# Mutating an antibody Fv against a calcium-binding protein

The target, a calcium-binding protein: MPTILAHQAPNTPTPVRYPPPMASRGNATLEAKIEEATVDTDGHEDERAGLFARIEEHLAVPFTTTVLGVEVTVRTIDLTADTIVAVCARGHHRQRIGLLDLPLPTPPPDGAGWIDAYRHWAGR

The starting Fv, numbered sequentially along each chain: VH: QVQLVQSGAEVKKPGASVKVSCKASGYTFTSSSIHWVRQAPGQGLEWIGYIKPAAGNTYYNQKFKNRVTMTRDTSTSTAYMELSRLRSEDTAVYYCARRVLIRSSARMVLEIWGQGTTLTVSS VL: DIQMTQSPSSLSASVGDRVTITCKASQSLSDGPDSYLNWYQQKPGKAPKLLIYAASILQSGVPSRFSGSGSGTDFTLTISPVQAEDFATYYCQQNADPPWTFGAGTKLELK

Predicted complex (target, then binder):
Amino acid sequence: MPTILAHQAPNTPTPVRYPPPMASRGNATLEAKIEEATVDTDGHEDERAGLFARIEEHLAVPFTTTVLGVEVTVRTIDLTADTIVAVCARGHHRQRIGLLDLPLPTPPPDGAGWIDAYRHWAGR
Amino acid sequence: QVQLVQSGAEVKKPGASVKVSCKASGYTFTSSSIHWVRQAPGQGLEWIGYIKPAAGNTYYNQKFKNRVTMTRDTSTSTAYMELSRLRSEDTAVYYCARRVLIRSSARMVLEIWGQGTTLTVSS
Amino acid sequence: DIQMTQSPSSLSASVGDRVTITCKASQSLSDGPDSYLNWYQQKPGKAPKLLIYAASILQSGVPSRFSGSGSGTDFTLTISPVQAEDFATYYCQQNADPPWTFGAGTKLELK
Repeated sequence: MPTILAHQAPNTPTPVRYPPPMASRGNATLEAKIEEATVDTDGHEDERAGLFARIEEHLAVPFTTTVLGVEVTVRTIDLTADTIVAVCARGHHRQRIGLLDLPLPTPPPDGAGWIDAYRHWAGR
Repeated sequence: QVQLVQSGAEVKKPGASVKVSCKASGYTFTSSSIHWVRQAPGQGLEWIGYIKPAAGNTYYNQKFKNRVTMTRDTSTSTAYMELSRLRSEDTAVYYCARRVLIRSSARMVLEIWGQGTTLTVSS
Repeated sequence: DIQMTQSPSSLSASVGDRVTITCKASQSLSDGPDSYLNWYQQKPGKAPKLLIYAASILQSGVPSRFSGSGSGTDFTLTISPVQAEDFATYYCQQNADPPWTFGAGTKLELK
């Protein structure tokens, strides 16, 4: 359990936690992912690296998607100096596309919820 | 401290299989992929593939795709690599390595290596 | 797959020399300022040790006599001055696109 429950003085009961309303649970789940990814981080760049680590750890690659009518294979993801990219291929051609600019297929690959958390963190 | 400790040397005949273990300690096992790399006597390094321990996703070098299986046991923090239908050219030292994210530079590297497991395949 | 070509395959040097080792990739390993090229040192009977990542960044604890440079497809490892403990085999490795691949290695030997 995350340590959002404060260690309390002796004889002080632990506060009861109620689940949020159904509509806000989607954001609460994304915010919980962001909190997990950004624990012990310092600054915006370090937070992005934390989110990258979670996405890389959980995202099932390779997968295919369609960009402007062309099918491409996402072979992996990577971190650049200022963003997270998908490493995409079509035949022998390779291109890095910003992960948040990449349309996800339907159904999305396993682990895509961490991309959703990254999108939420980035305000997009 | 972070360690990867591998199982001991193996001697096998052609056509057999081998399963090498790599026990991780000092970090959250499911937070990093484990890569396997081999080195034949007097030769260079050859990447075999990786496993992501959280979901068990694997990625194999095509050269090995039909003969290699990577698995893990999260309860013992141990990764495994099995190579089947062994040939004499599979004689090599087999390393496991942990991918590490260097957060200050945002780069993934193979920083922590096991000690290696020697496999000898001979008739 | 990205092929990695190292040269030379071996080279002899004396303590105090400056040596350079080159690595060429079959396709670009760079995305703007970011390069996906690493250098490893390996001594007999030991696992590889990471020296340089991102083409030019020294791993913690690696002496400053090691340096990396290059971008795109062409990369260089430089050791200056060579010390007695530097006689080993050096490998470049790309992590731009799986399968990850290594160069064939450069053995640095005492002259």

Every structure and outcome below reflects how a computational model saw the interface, and none was measured in a laboratory.

## 1. VH K52Y

The CDR-H2 mutation VH K52Y was predicted to be damaging. The lysine had formed a salt bridge with target E56, rested against E56 and E57, and hydrogen-bonded to the backbone of E56 and L59, where a helix gives way to a loop. The mutant could not be placed reliably on the target. Tyrosine probably could not replace an amino group that offered both a positive charge and several hydrogen bonds.

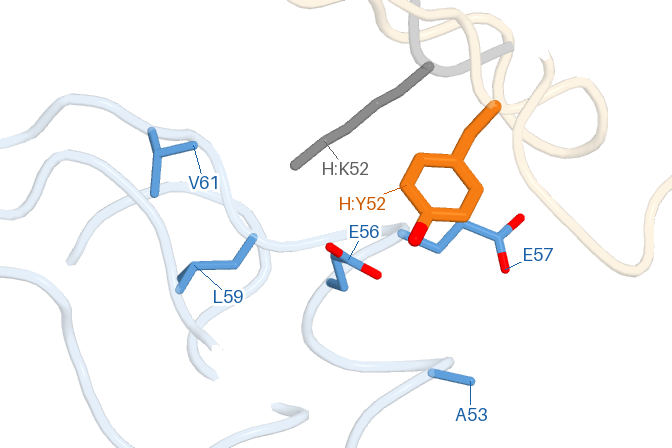
VH K52Y near target E56, E57 and L59, with the old side chain gray, the new one orange and target residues blue. Only one of the repeated predictions is pictured each time, with dashes for its possible hydrogen bonds; the text goes by what most predictions agree on, which may be fewer bonds.

## 2. VH S31P

With VH S31P in CDR-H1, predicted binding was weaker, and the starting design remained the parent. The serine had only grazed target E57, and the mutant gave no dependable model of the complex. So slight a contact hardly explains the loss, but proline may have distorted the loop by restricting its backbone.

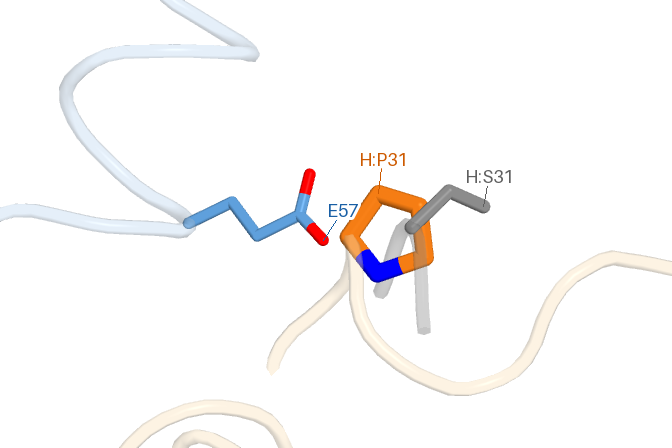
VH S31P beside target E57.

## 3. VH A55I

VH A55I, in CDR-H2, was expected to enhance affinity greatly. The alanine had made no lasting contact, whereas isoleucine lay against target H58 and A60 at the end of the helix. Nearby, VH N57 gained a hydrogen bond to the backbone of target V61. The larger hydrophobic side chain likely covered unused surface and steadied the loop. This mutant became the parent.

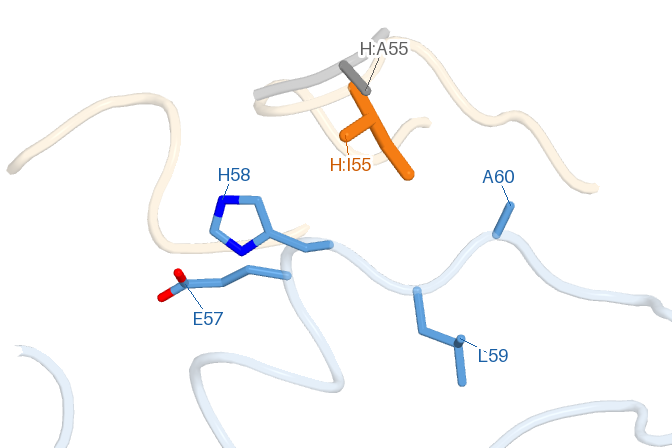
VH A55I with target E57, H58, L59 and A60.

## 4. VH K52Y and VH N57L

The CDR-H2 double mutant VH K52Y and VH N57L was predicted to bind far worse and was discarded. In the parent, VH K52 had hydrogen-bonded to the backbone of target E56 and L59, while VH N57 had touched target A60 and bonded to the V61 backbone. No trustworthy pose emerged for the mutant. Leucine's side chain cannot form hydrogen bonds, but its share of the loss was unclear, since VH K52Y had already been unfavorable in an earlier parent.

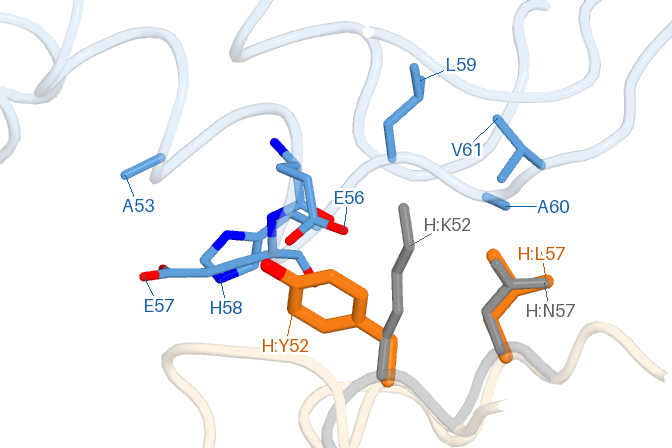
VH K52Y and VH N57L laid onto the parent's pose, near target E56, L59, A60 and V61.

## 5. VH A106G

In CDR-H3, VH A106G was computed to be favorable and was carried forward. The alanine had leaned on L79 in a target strand, which glycine only brushed. VH L101 also lost its contact with target A49, but VH R107 gained a hydrogen bond to the target L79 backbone. Glycine's flexibility may have let the loop make this trade, so that removing a side chain helped its neighbor.

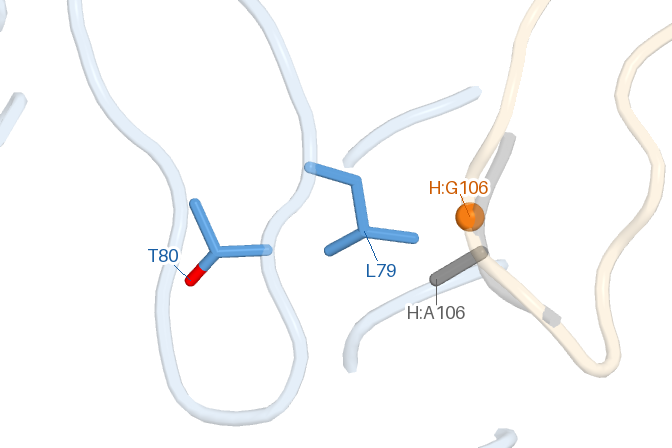
VH A106G beside target L79 and T80.

## 6. VL Q27S

Predicted binding was essentially unchanged by VL Q27S in CDR-L1, and the parent was retained. The glutamine had skimmed target H92 and R94, and the shorter serine made no consistent contact. These marginal contacts apparently contributed little.

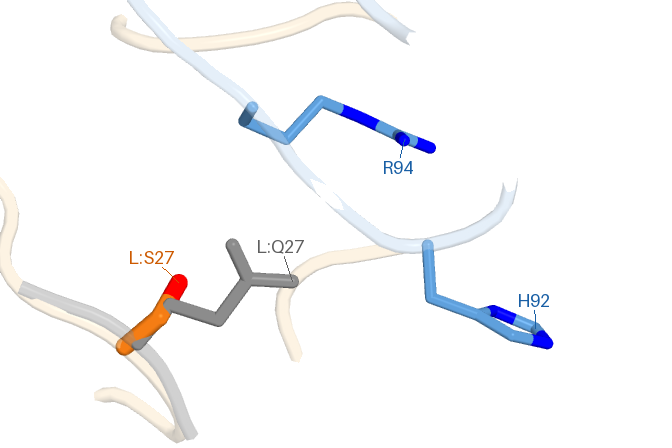
VL Q27S near target H92 and R94.

## 7. VH I55A

The reversion VH I55A was expected to reduce affinity sharply, so isoleucine stayed. Alanine gave up the contacts with target H58 and A60, and VH N57 lost its hydrogen bond to the target V61 backbone. This mirrored mutant 3 and supported the idea that the isoleucine both packed against the target and positioned its CDR-H2 neighbor.

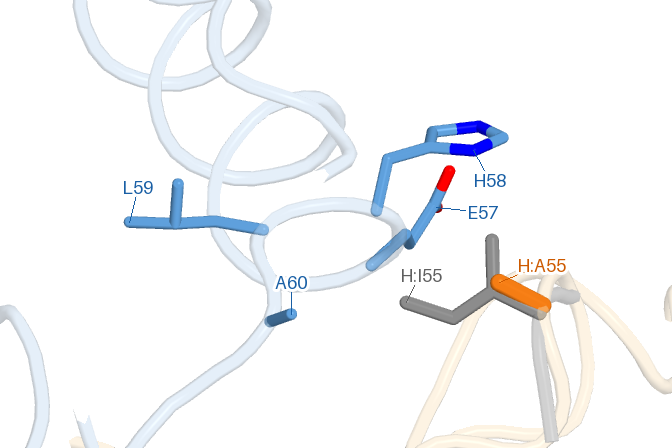
VH I55A with target E57, H58, L59 and A60.

## 8. VH S31A and VH M108V

Together, VH S31A in CDR-H1 and VH M108V in CDR-H3 were computed to be strongly unfavorable, and neither was kept. The alanine grazed target E57 just as serine had. Methionine had spanned F52 and E56 on the target helix, but valine reached only F52. A new salt bridge from VH R107 to target D78 did not compensate. Losing methionine's long, flexible side chain seemed the likelier cause, although neither mutation was tested alone.

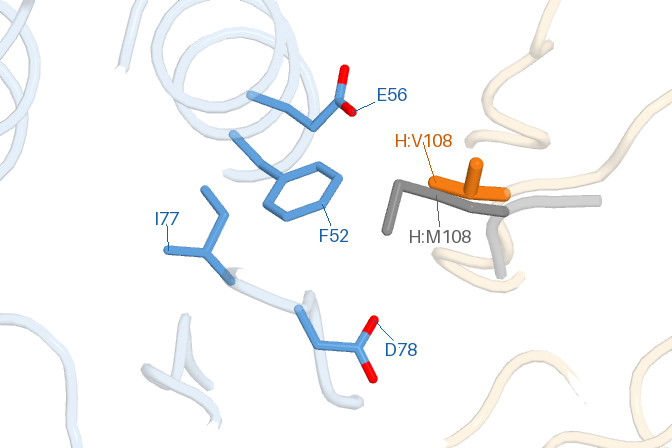
VH M108V with target F52, E56, I77 and D78.

## 9. VH K52R

VH K52R was predicted to be severely damaging, and the parent kept its lysine. That side chain had hydrogen-bonded to the backbone of target E56 and L59, whereas the arginine mutant found no reliable binding position. Positive charge alone therefore seemed insufficient. Arginine's broad, flat guanidinium group may not have fitted where lysine's compact tip met the backbone.

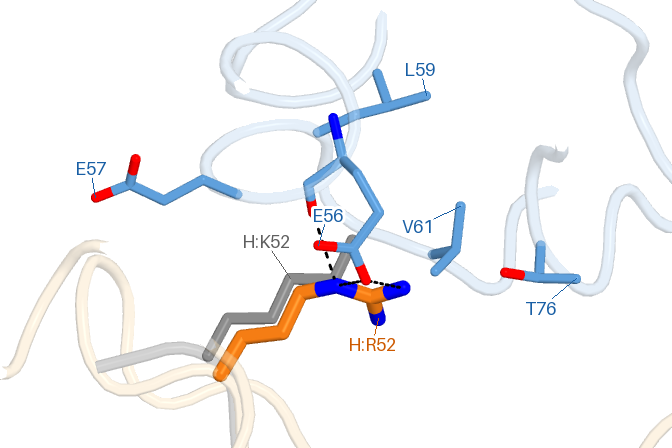
VH K52R near target E56, E57, L59 and V61.

## 10. VL D31Y

The CDR-L1 mutant VL D31Y was predicted to bind better and became the parent. Both aspartate and tyrosine lay against R96 on a target strand, and elsewhere VH R107 gained a salt bridge with target D78. An aromatic ring offers arginine a broad surface and a possible cation–π interaction, which may have suited this spot better than an aspartate that had formed no salt bridge.

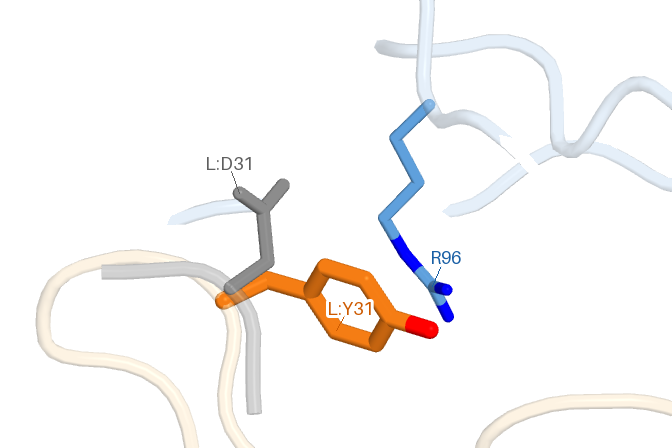
VL D31Y beside target R96.

## 11. VL D34N

VL D34N, also in CDR-L1, was predicted to be tolerated, with no clear gain, and was not adopted. The aspartate had contacted target T80 and hydrogen-bonded to the A81 backbone, while asparagine only skimmed L79, T80 and A81. New contacts from VH L101 to target A53 and from VL P98 to target R75 may have offset the loss, or the original contacts may have mattered little.

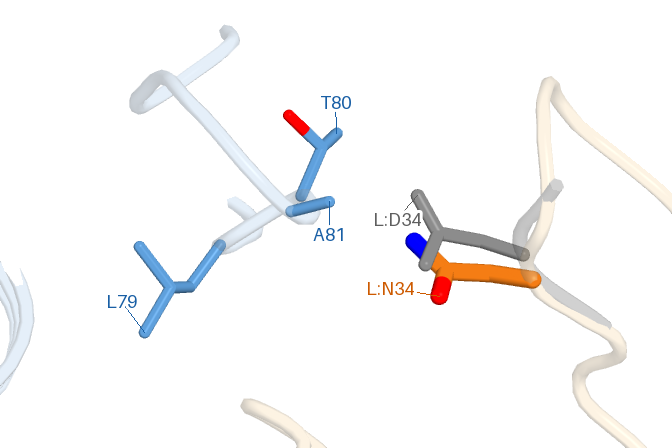
VL D34N near target L79, T80 and A81.

## 12. VH R107Y and VL Y31W

Combining VH R107Y in CDR-H3 with VL Y31W in CDR-L1 made predicted binding weaker, so the parent stood. Tryptophan preserved the contact with target R96. At VH 107, however, tyrosine lost both the salt bridge to target D78 and the hydrogen bond to the L79 backbone. Those losses plausibly outweighed new contacts from VH L101 to target A53 and from VL P98 to target R75, though a cost from the bulkier tryptophan could not be excluded.

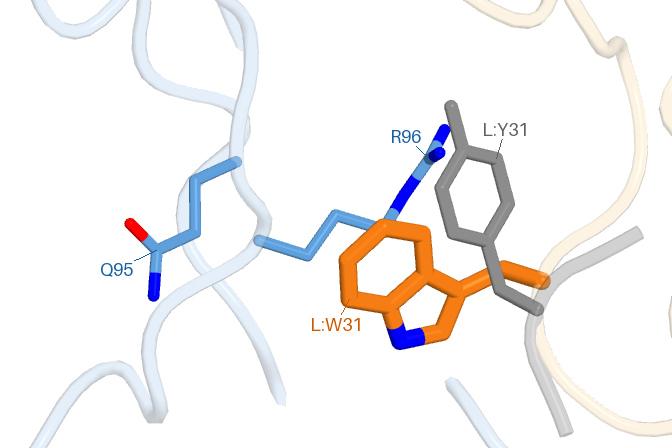
VL Y31W beside target Q95 and R96.

## 13. VH S32N and VH Y59I

VH S32N in CDR-H1 and VH Y59I in CDR-H2 were jointly predicted to be advantageous, and both entered the parent. Asparagine lightly touched target E57, where serine had made no stable contact. Isoleucine settled against target V61, replacing tyrosine's contact with P62 and hydrogen bond to R75.

Around them, VH S33 gained backbone and side-chain hydrogen bonds to target E57, and VH K52 regained its salt bridge with target E56. VH R103 lost a hydrogen bond to the target D46 backbone, and VL Y36 lost contact with target R96. A closer fit to the acidic helix may explain the net gain, but neither mutation could be credited alone.

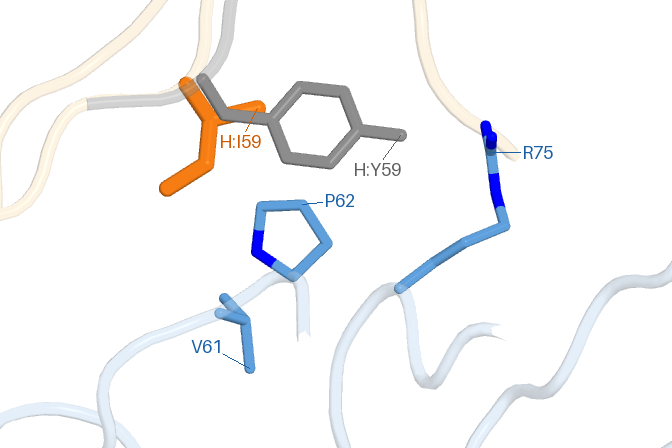
VH Y59I with target V61, P62 and R75.

## 14. VH K52G

VH K52G was expected to reduce affinity greatly and was rejected. Glycine retained none of lysine's contacts with target E56, E57 and L59, and the Fv shifted on the target. VH S33 lost both hydrogen bonds to target E57, and VH A54 left target H58. New contacts from VH I55, VL Y36 and VL P98 did not make up for this. With tyrosine, arginine and glycine all unfavorable, the site appeared to need both lysine's shape and its charge.

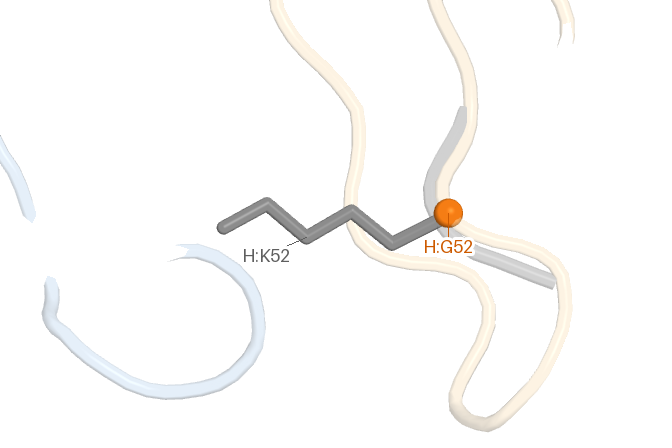
VH K52G, with the parent laid onto the mutant's pose.

## The final design and what the target wants

The best design was mutant 13: VH: QVQLVQSGAEVKKPGASVKVSCKASGYTFTSNSIHWVRQAPGQGLEWIGYIKPAIGNTIYNQKFKNRVTMTRDTSTSTAYMELSRLRSEDTAVYYCARRVLIRSSGRMVLEIWGQGTTLTVSS VL: DIQMTQSPSSLSASVGDRVTITCKASQSLSYGPDSYLNWYQQKPGKAPKLLIYAASILQSGVPSRFSGSGSGTDFTLTISPVQAEDFATYYCQQNADPPWTFGAGTKLELK

It carried VH S32N, A55I, Y59I and A106G together with VL D31Y, and it was predicted to bind far better than the starting Fv.

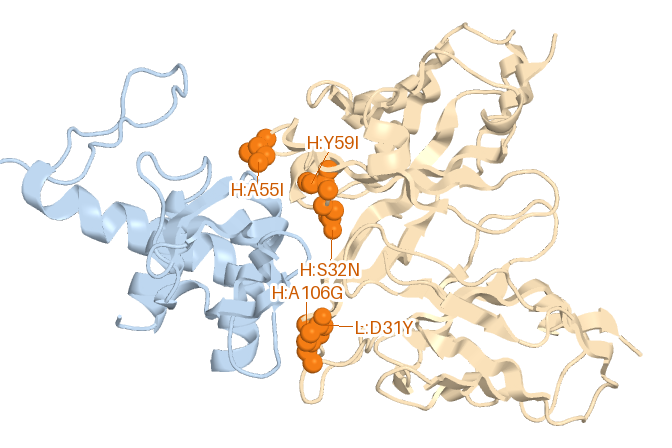
The final complex, with the target pale blue, the Fv pale orange and side chains that differ from the start as orange spheres.

At the target's acidic helix, the predictions favored lysine at VH 52, pairing with target E56 and bonding to the nearby backbone, supported by VH S33 and VH R99. Where that helix becomes a loop, they favored hydrophobic bulk at VH 55, accompanied by a hydrogen-bonding asparagine at VH 57. Isoleucine at VH 59 was favored in combination with asparagine at VH 32. VH L101 and the long VH M108 covered target F52, while VH R103 paired with target D46.

Along the target's strands, the favored arrangement had glycine at VH 106, arginine at VH 107 engaging target D78 and L79, and tyrosine at VL 31 against target R96. VL Y36 hydrogen-bonded to target D78, and VL D97 paired with target R75 and R94, though neither position was varied.

The predictions argued against replacing VH K52, shrinking VH I55 or putting proline at VH 31. Evidence against changing VH N57, R107 and M108 was less certain because it came only from double mutants. Small polar substitutions at VL 27 and VL 34 left predicted binding about the same.